Designing a nanobody against a DUF4911 protein

A proline set within a helix, among leucines and arginines, marks this binding site on the DUF4911 domain-containing protein of a Phycisphaerae bacterium. The binder is a 122-residue nanobody. All structures and binding outcomes here are computed rather than measured, and may be mistaken.

Target sequence: MKTLRFDIHLRRMEVLPRILLLIARLGGTVQAVRAADGRVDLTIETPDEVAHRFGPQIGRIVEVTEVHPLDVAAEAPAGDA

Starting nanobody: QVQLVESGGGSVQAGGSLRLSCAASGSIFSIGFTGWYRQAPGKQRELVAAIISDGSTYYADFVKGRFTISRDNAKNTVYLQMNSLKPEDTAVYYCKALVRLRGGSITYYFYWGQGTQVTVSS

This is the structural model for those sequences.
Amino acid sequence: MKTLRFDIHLRRMEVLPRILLLIARLGGTVQAVRAADGRVDLTIETPDEVAHRFGPQIGRIVEVTEVHPLDVAAEAPAGDA
Amino acid sequence: QVQLVESGGGSVQAGGSLRLSCAASGSIFSIGFTGWYRQAPGKQRELVAAIISDGSTYYADFVKGRFTISRDNAKNTVYLQMNSLKPEDTAVYYCKALVRLRGGSITYYFYWGQGTQVTVSS
């Protein structure tokens, strides 16, 4: 298992649900998401063997403008609320 | 704020059916994603099924074919129809939703329900 974190830039926040469904389809588990103002800070857990696919696949979604890997923080966002 | 309330859990015999509901209340403009998760004792919480705003769905391999997720937008409620239940389905079932609150800002928040127990006897 590997933890990945992304800074994702969206044209519209309504695209976020498609990203979350893609994560599930690729075999990842969303651990945390913080989303506002066209920016998404997304943390996932993934099997090592598919970890390399997440960045490129997220970037292929219509209206995703940028996808940047981030360092995994020692402190995950406090809540899923 | 927003609350998610699960209902419909209970005890059934193997082969039986249950329908779970996740009702969202509060200052909701829209719900973009709802997922049903489950957690059995000693195991990690795992995604069972999800539905997004355009109607697209996802089912985990272990439940595909037996469970159906659906949504009633007028009631802000998502359902999980569980058929052909097995003892292995025994768990607490949680809903998790991505919600846009009413107001001027386009901001999305995740909310969890408190969970509902499903017990399937042999």

Residues are numbered sequentially along each chain, not by an antibody scheme. Each step makes substitutions in the parent, meaning the best nanobody so far.

Step 1. Problem: In CDR2, I52 rests against target P17, R18 and L21. Does I52L leave the target more firmly bound than the parent does? Solution: No, far less firmly, by prediction. No reliable bound arrangement emerges. Leucine matches isoleucine in size, so the position of the branch may matter against this helix.

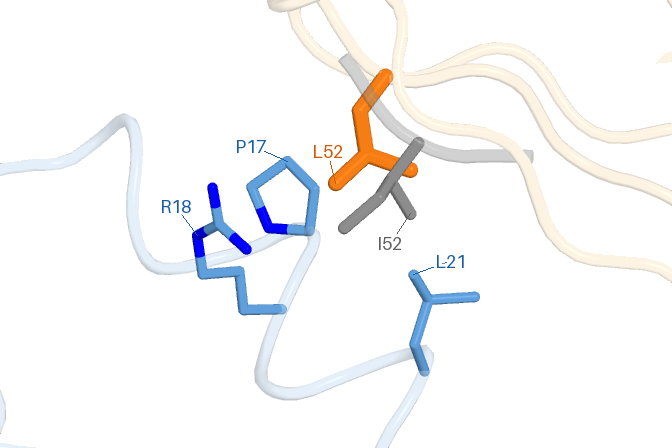
I52L beside target P17, R18 and L21, with the old side chain gray, the new one orange and target residues blue. These views use one predicted model apiece and draw its polar contacts as dashes; some don't hold up in repeat predictions, and the text doesn't count them.

Step 2. Problem: Binder I52 meets target P17, R18 and L21, binder S53 grazes P17, and binder Y58 lies on target A24 and R25. Are I52Y, S53Q and Y58R likely to make the nanobody stickier? Solution: No, likely far less sticky. The variant cannot be placed with confidence. Tyrosine may crowd the helix, but any of the substitutions could contribute.

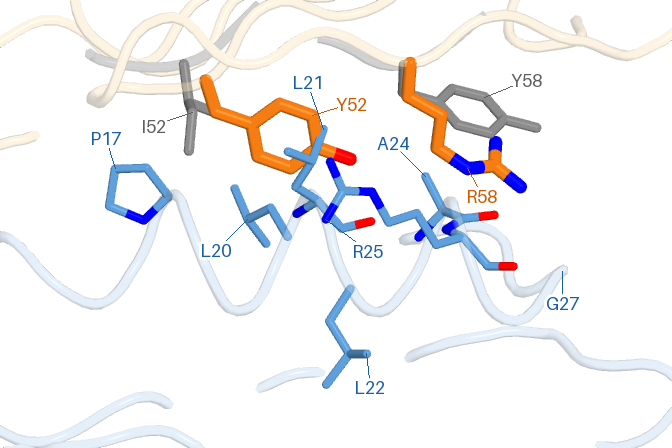
I52Y and Y58R overlaid on the parent's pose, near target P17, L21, A24 and R25.

Step 3. Problem: Binder A50 and S53 brush target L21 and P17 respectively, while binder Y58 covers target A24 and R25. Might the A50Q, S53Y, Y58V variant bind more poorly? Solution: Yes, much poorer binding is expected. Its contacts are uncertain. Enlarging two small residues while shrinking a large one may spoil the fit of CDR2.

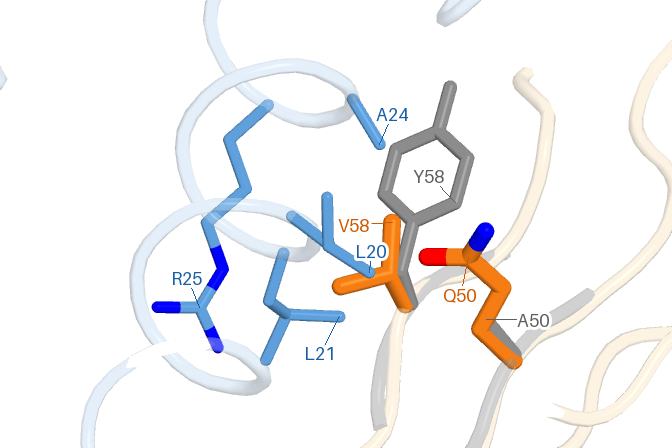
Y58V and A50Q overlaid on the parent's pose, with target L20, L21, A24 and R25.

Step 4. Problem: I52F puts an aromatic ring where isoleucine meets target P17, R18 and L21. Would it bind better or worse than the parent? Solution: Far worse, as modelled. No convincing complex forms. With leucine also disfavored, hydrophobicity alone seems insufficient here.

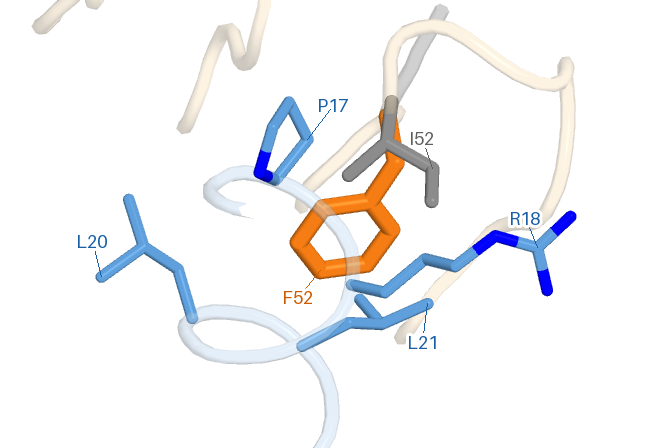
I52F overlaid on the parent's pose, with target P17, R18, L20 and L21.

Step 5. Problem: In CDR1, F33 leans on target L20. Does the F33L variant retain less affinity than the parent? Solution: Yes, it is predicted to retain less. Its placement is uncertain, but leucine may cover target L20 less well than a flat ring does.

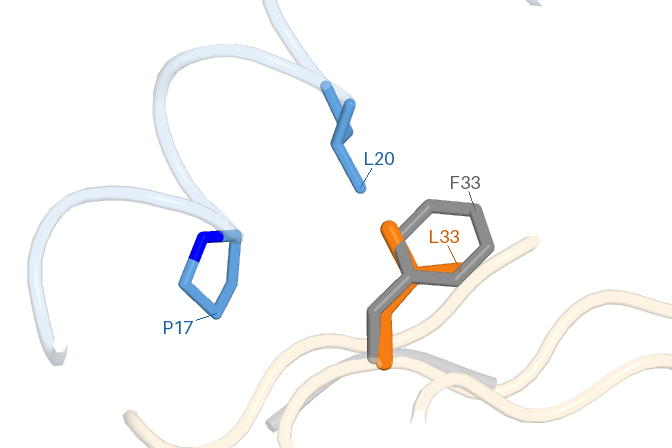
F33L beside target P17 and L20.

Step 6. Problem: Binder F33, I52 and Y58 together contact target P17, R18, L20, L21, A24 and R25. Would you expect F33I, I52Y and Y58I to destabilise the complex? Solution: Yes, it is likely to be greatly destabilised. No dependable pose is found, perhaps because the surface facing the helix is reshaped in several places. The starting design remains the parent.

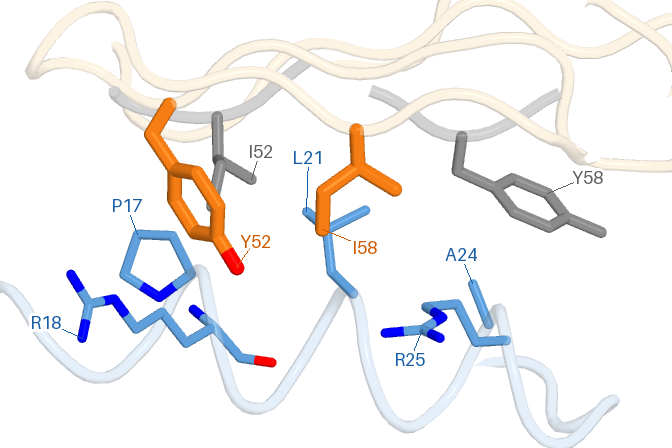
I52Y and Y58I with target P17, R18, L21, A24 and R25.

Step 7. Problem: Binder S56 skims target L21, binder Y58 meets target A24 and R25, and F110 in CDR3 touches target L20, V33 and D80. In your view, do S56D, Y58K and F110Y leave the target more firmly bound? Solution: Yes, more firmly in the prediction, and this variant becomes the parent. Binder D56 lightly touches target L21 and R25, binder K58 lies along R25, and binder Y110 keeps target L20 and V33 while exchanging D80 for V30. Binder F33 now reaches target L21. A backbone hydrogen bond links binder T57 to target R25, and binder K96 bonds to the backbone of target Q31. Closer seating on both helix and strand may explain the gain, which cannot be assigned to one substitution.

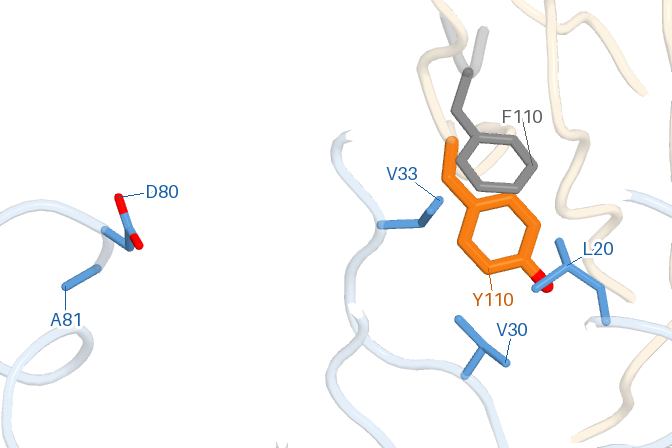
F110Y with target L20, V30, V33 and D80.

Step 8. Problem: Binder K58 touches target R25, and binder L98 touches target L16, P17 and L20. Binder Y108 rests on target M13 and L16 and pairs backbones with target A35. Are K58R, L98Y and Y108W likely to make the nanobody stickier? Solution: No, likely much less sticky. The binding position is unresolved. Every replacement is larger, so crowding is plausible.

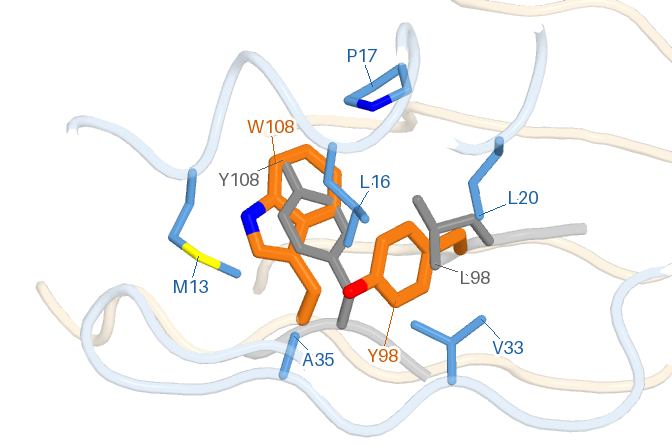
Y108W and L98Y with target M13, L16, P17, L20 and A35.

Step 9. Problem: Binder G32 grazes target P17, binder T107 grazes target A35 and A36, and binder Y110 sits on target L20, V30 and V33. Might the G32A, T107K, Y110F variant bind more poorly? Solution: Yes, far poorer binding is expected. The new alanine presses on target P17, and the lysine and phenylalanine keep their predecessors' partners. However, binder F33 loses target L21, binder L98 loses target P17, and binder K96 loses its bond to target Q31. This suggests a shift across the interface, though which substitution causes it is unclear.

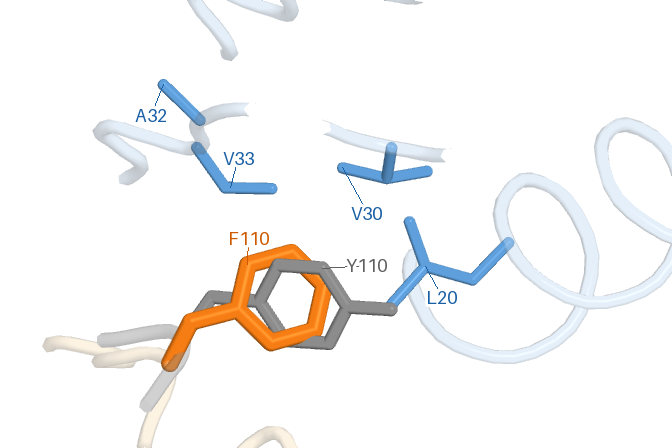
Y110F with target L20, V30, A32 and V33.

Step 10. Problem: Binder F33 covers target L20 and L21, binder D56 brushes target L21 and R25, and binder Y110 meets target L20, V30 and V33. Would the F33L, D56S, Y110F variant bind better or worse than the parent? Solution: Far worse, by computation. Its contacts cannot be trusted. F33L is unfavorable alone in step 5, and undoing part of step 7 may add to the cost.

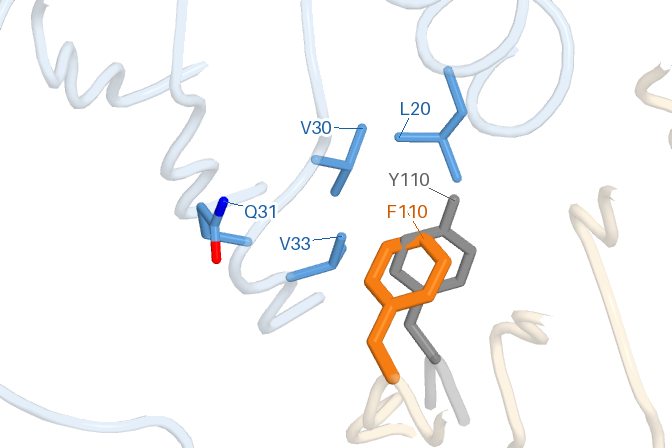
Y110F with target L20, V30, Q31 and V33.

Step 11. Problem: F33M replaces the ring lying across target L20 and L21. Does this variant retain less affinity than the parent? Solution: Yes, its predicted affinity is far lower. It has no well-defined pose. Flexible methionine probably cannot reproduce the ring's broad, rigid face.

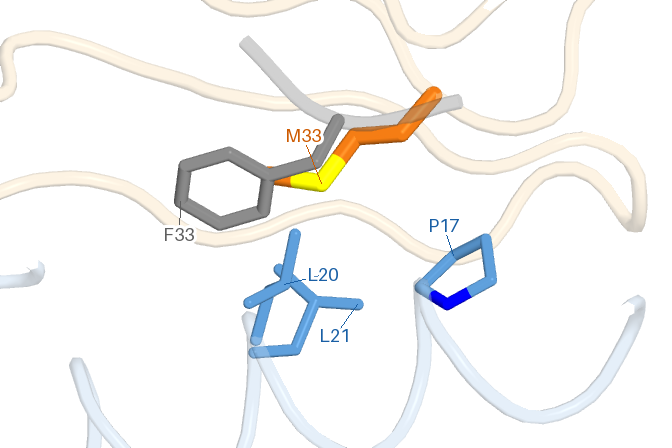
F33M beside target P17, L20 and L21.

Step 12. Problem: G32 in CDR1 makes only glancing contact with target P17. Would you expect G32E to destabilise the complex? Solution: No, the complex is likely stabilised, and G32E is carried forward. The glutamate settles against target P17, framework Y37 reaches target T29, and binder I106 reaches target E14. Binder Y110 gains a hydrogen bond to the backbone of target V30, while the bonds from binder K96 to target Q31 and binder Y108 to target A35 disappear. Alanine also meets the proline in step 9, so the benefit may lie in this wider adjustment.

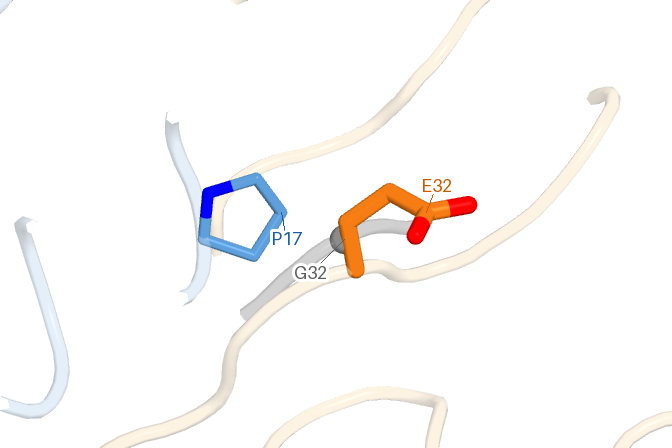
G32E beside target P17.

Step 13. Problem: Y109 in CDR3 has no lasting contact with the target. Do you think Y109E leaves the target more firmly bound? Solution: Yes, more firmly as modelled, and Y109E joins the parent. The glutamate makes no consistent contact either, so contacts do not explain the gain.

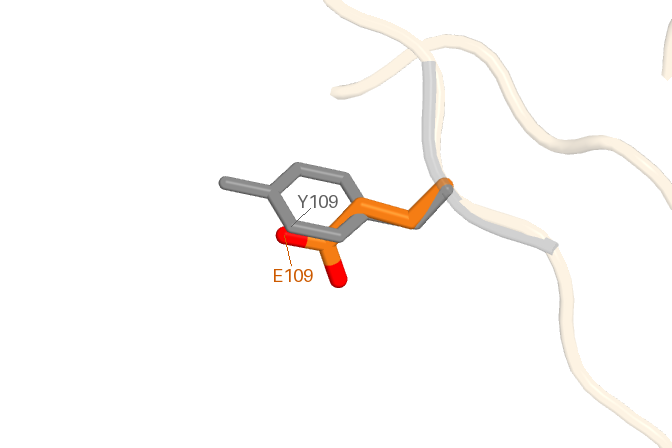
Y109E, with no target residue near enough to draw.

Step 14. Problem: Binder F33 and L98 together cover target L16, P17, L20 and L21. Binder Y108 touches target M13 and L16 and hydrogen-bonds to the M13 backbone. Are F33W, L98V and Y108I likely to make the nanobody stickier? Solution: No, likely far less sticky. No credible placement emerges. Tryptophan may be too bulky, while the smaller residues may leave gaps.

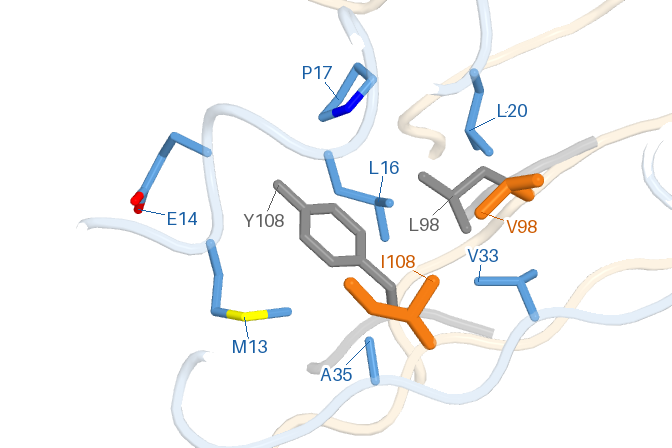
Y108I and L98V with target M13, L16, P17 and L20.

Step 15. Problem: T57 in CDR2 makes a backbone hydrogen bond with target R25. Might the T57N variant bind more poorly? Solution: No; predicted binding is similar, and the parent keeps threonine. Asparagine preserves the bond, probably because a backbone interaction depends little on the side chain.

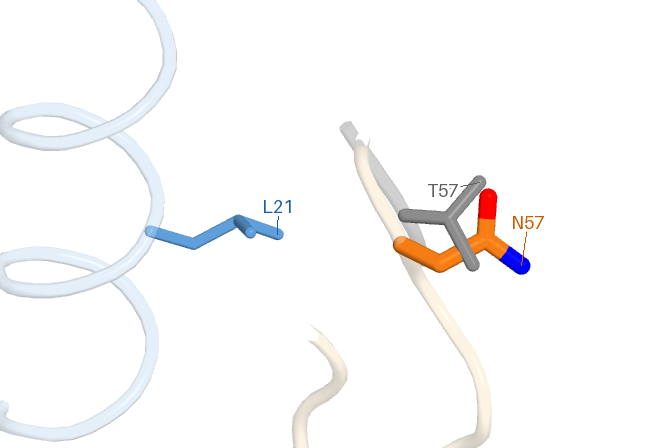
T57N near target L21.

Step 16. Problem: Binder F33 and I52 together contact target P17, R18, L20 and L21, and binder D56 now forms a salt bridge with R18. Would the F33L, I52L, D56P variant bind better or worse than the parent? Solution: Far worse, in the prediction. Both leucines keep the old partners, but the proline loses the salt bridge and only skims target L21 and R25. Binder Y108 gains target P17 yet loses its bond to target M13, binder Y110 loses its bond to target V30, and binder Y37 leaves target T29. Lost charge pairing and altered shape may both contribute.

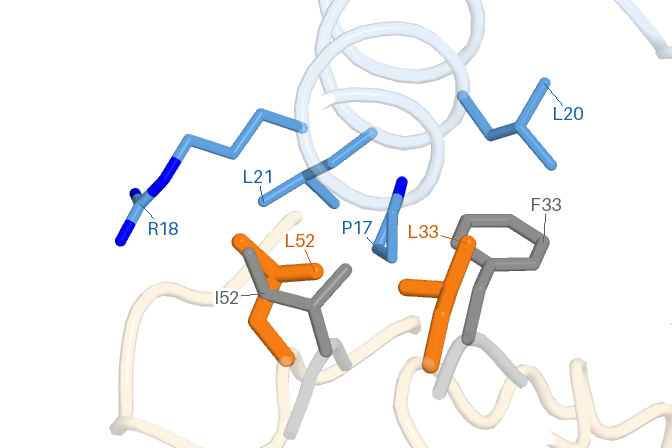
I52L and F33L with target P17, R18, L20 and L21.

The best design is that of step 13, which carries G32E, S56D, Y58K, Y109E and F110Y. It is predicted to bind far better than the start, with a confidently modelled interface.

Final nanobody: QVQLVESGGGSVQAGGSLRLSCAASGSIFSIEFTGWYRQAPGKQRELVAAIISDGDTKYADFVKGRFTISRDNAKNTVYLQMNSLKPEDTAVYYCKALVRLRGGSITYEYYWGQGTQVTVSS

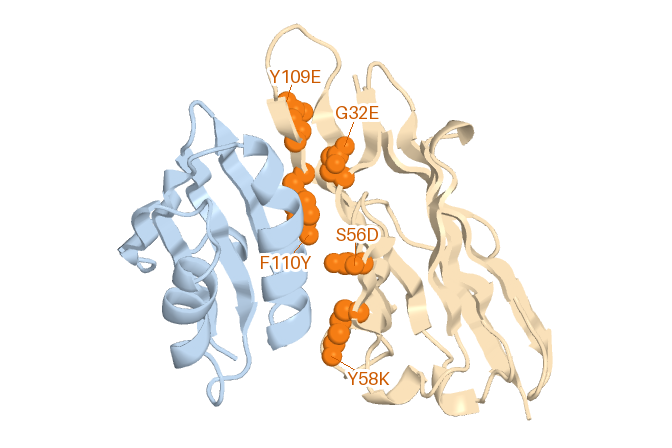
The final complex, with the target pale blue, the binder pale orange and side chains that differ from the start as orange spheres.

The predictions favor a closely fitted hydrophobic core over target L16, P17, L20 and L21: a phenyl ring at binder position 33, beta-branched isoleucine at 52 and leucine at 98. Beside it, binder tyrosines 108 and 110 combine packing with hydrogen bonds to the backbones of target M13 and V30. The evidence is clearest for positions 33 and 52, where single substitutions are tested.

Around this core, the favored design places acidic binder D54 and D56 against target R18, binder K58 along target R25 and binder E32 on target P17. Glutamate is also favored at binder position 109, and position 57 accepts threonine or asparagine. The predictions argue against resizing or reshaping the core side chains, even by a substitution as mild as isoleucine to leucine.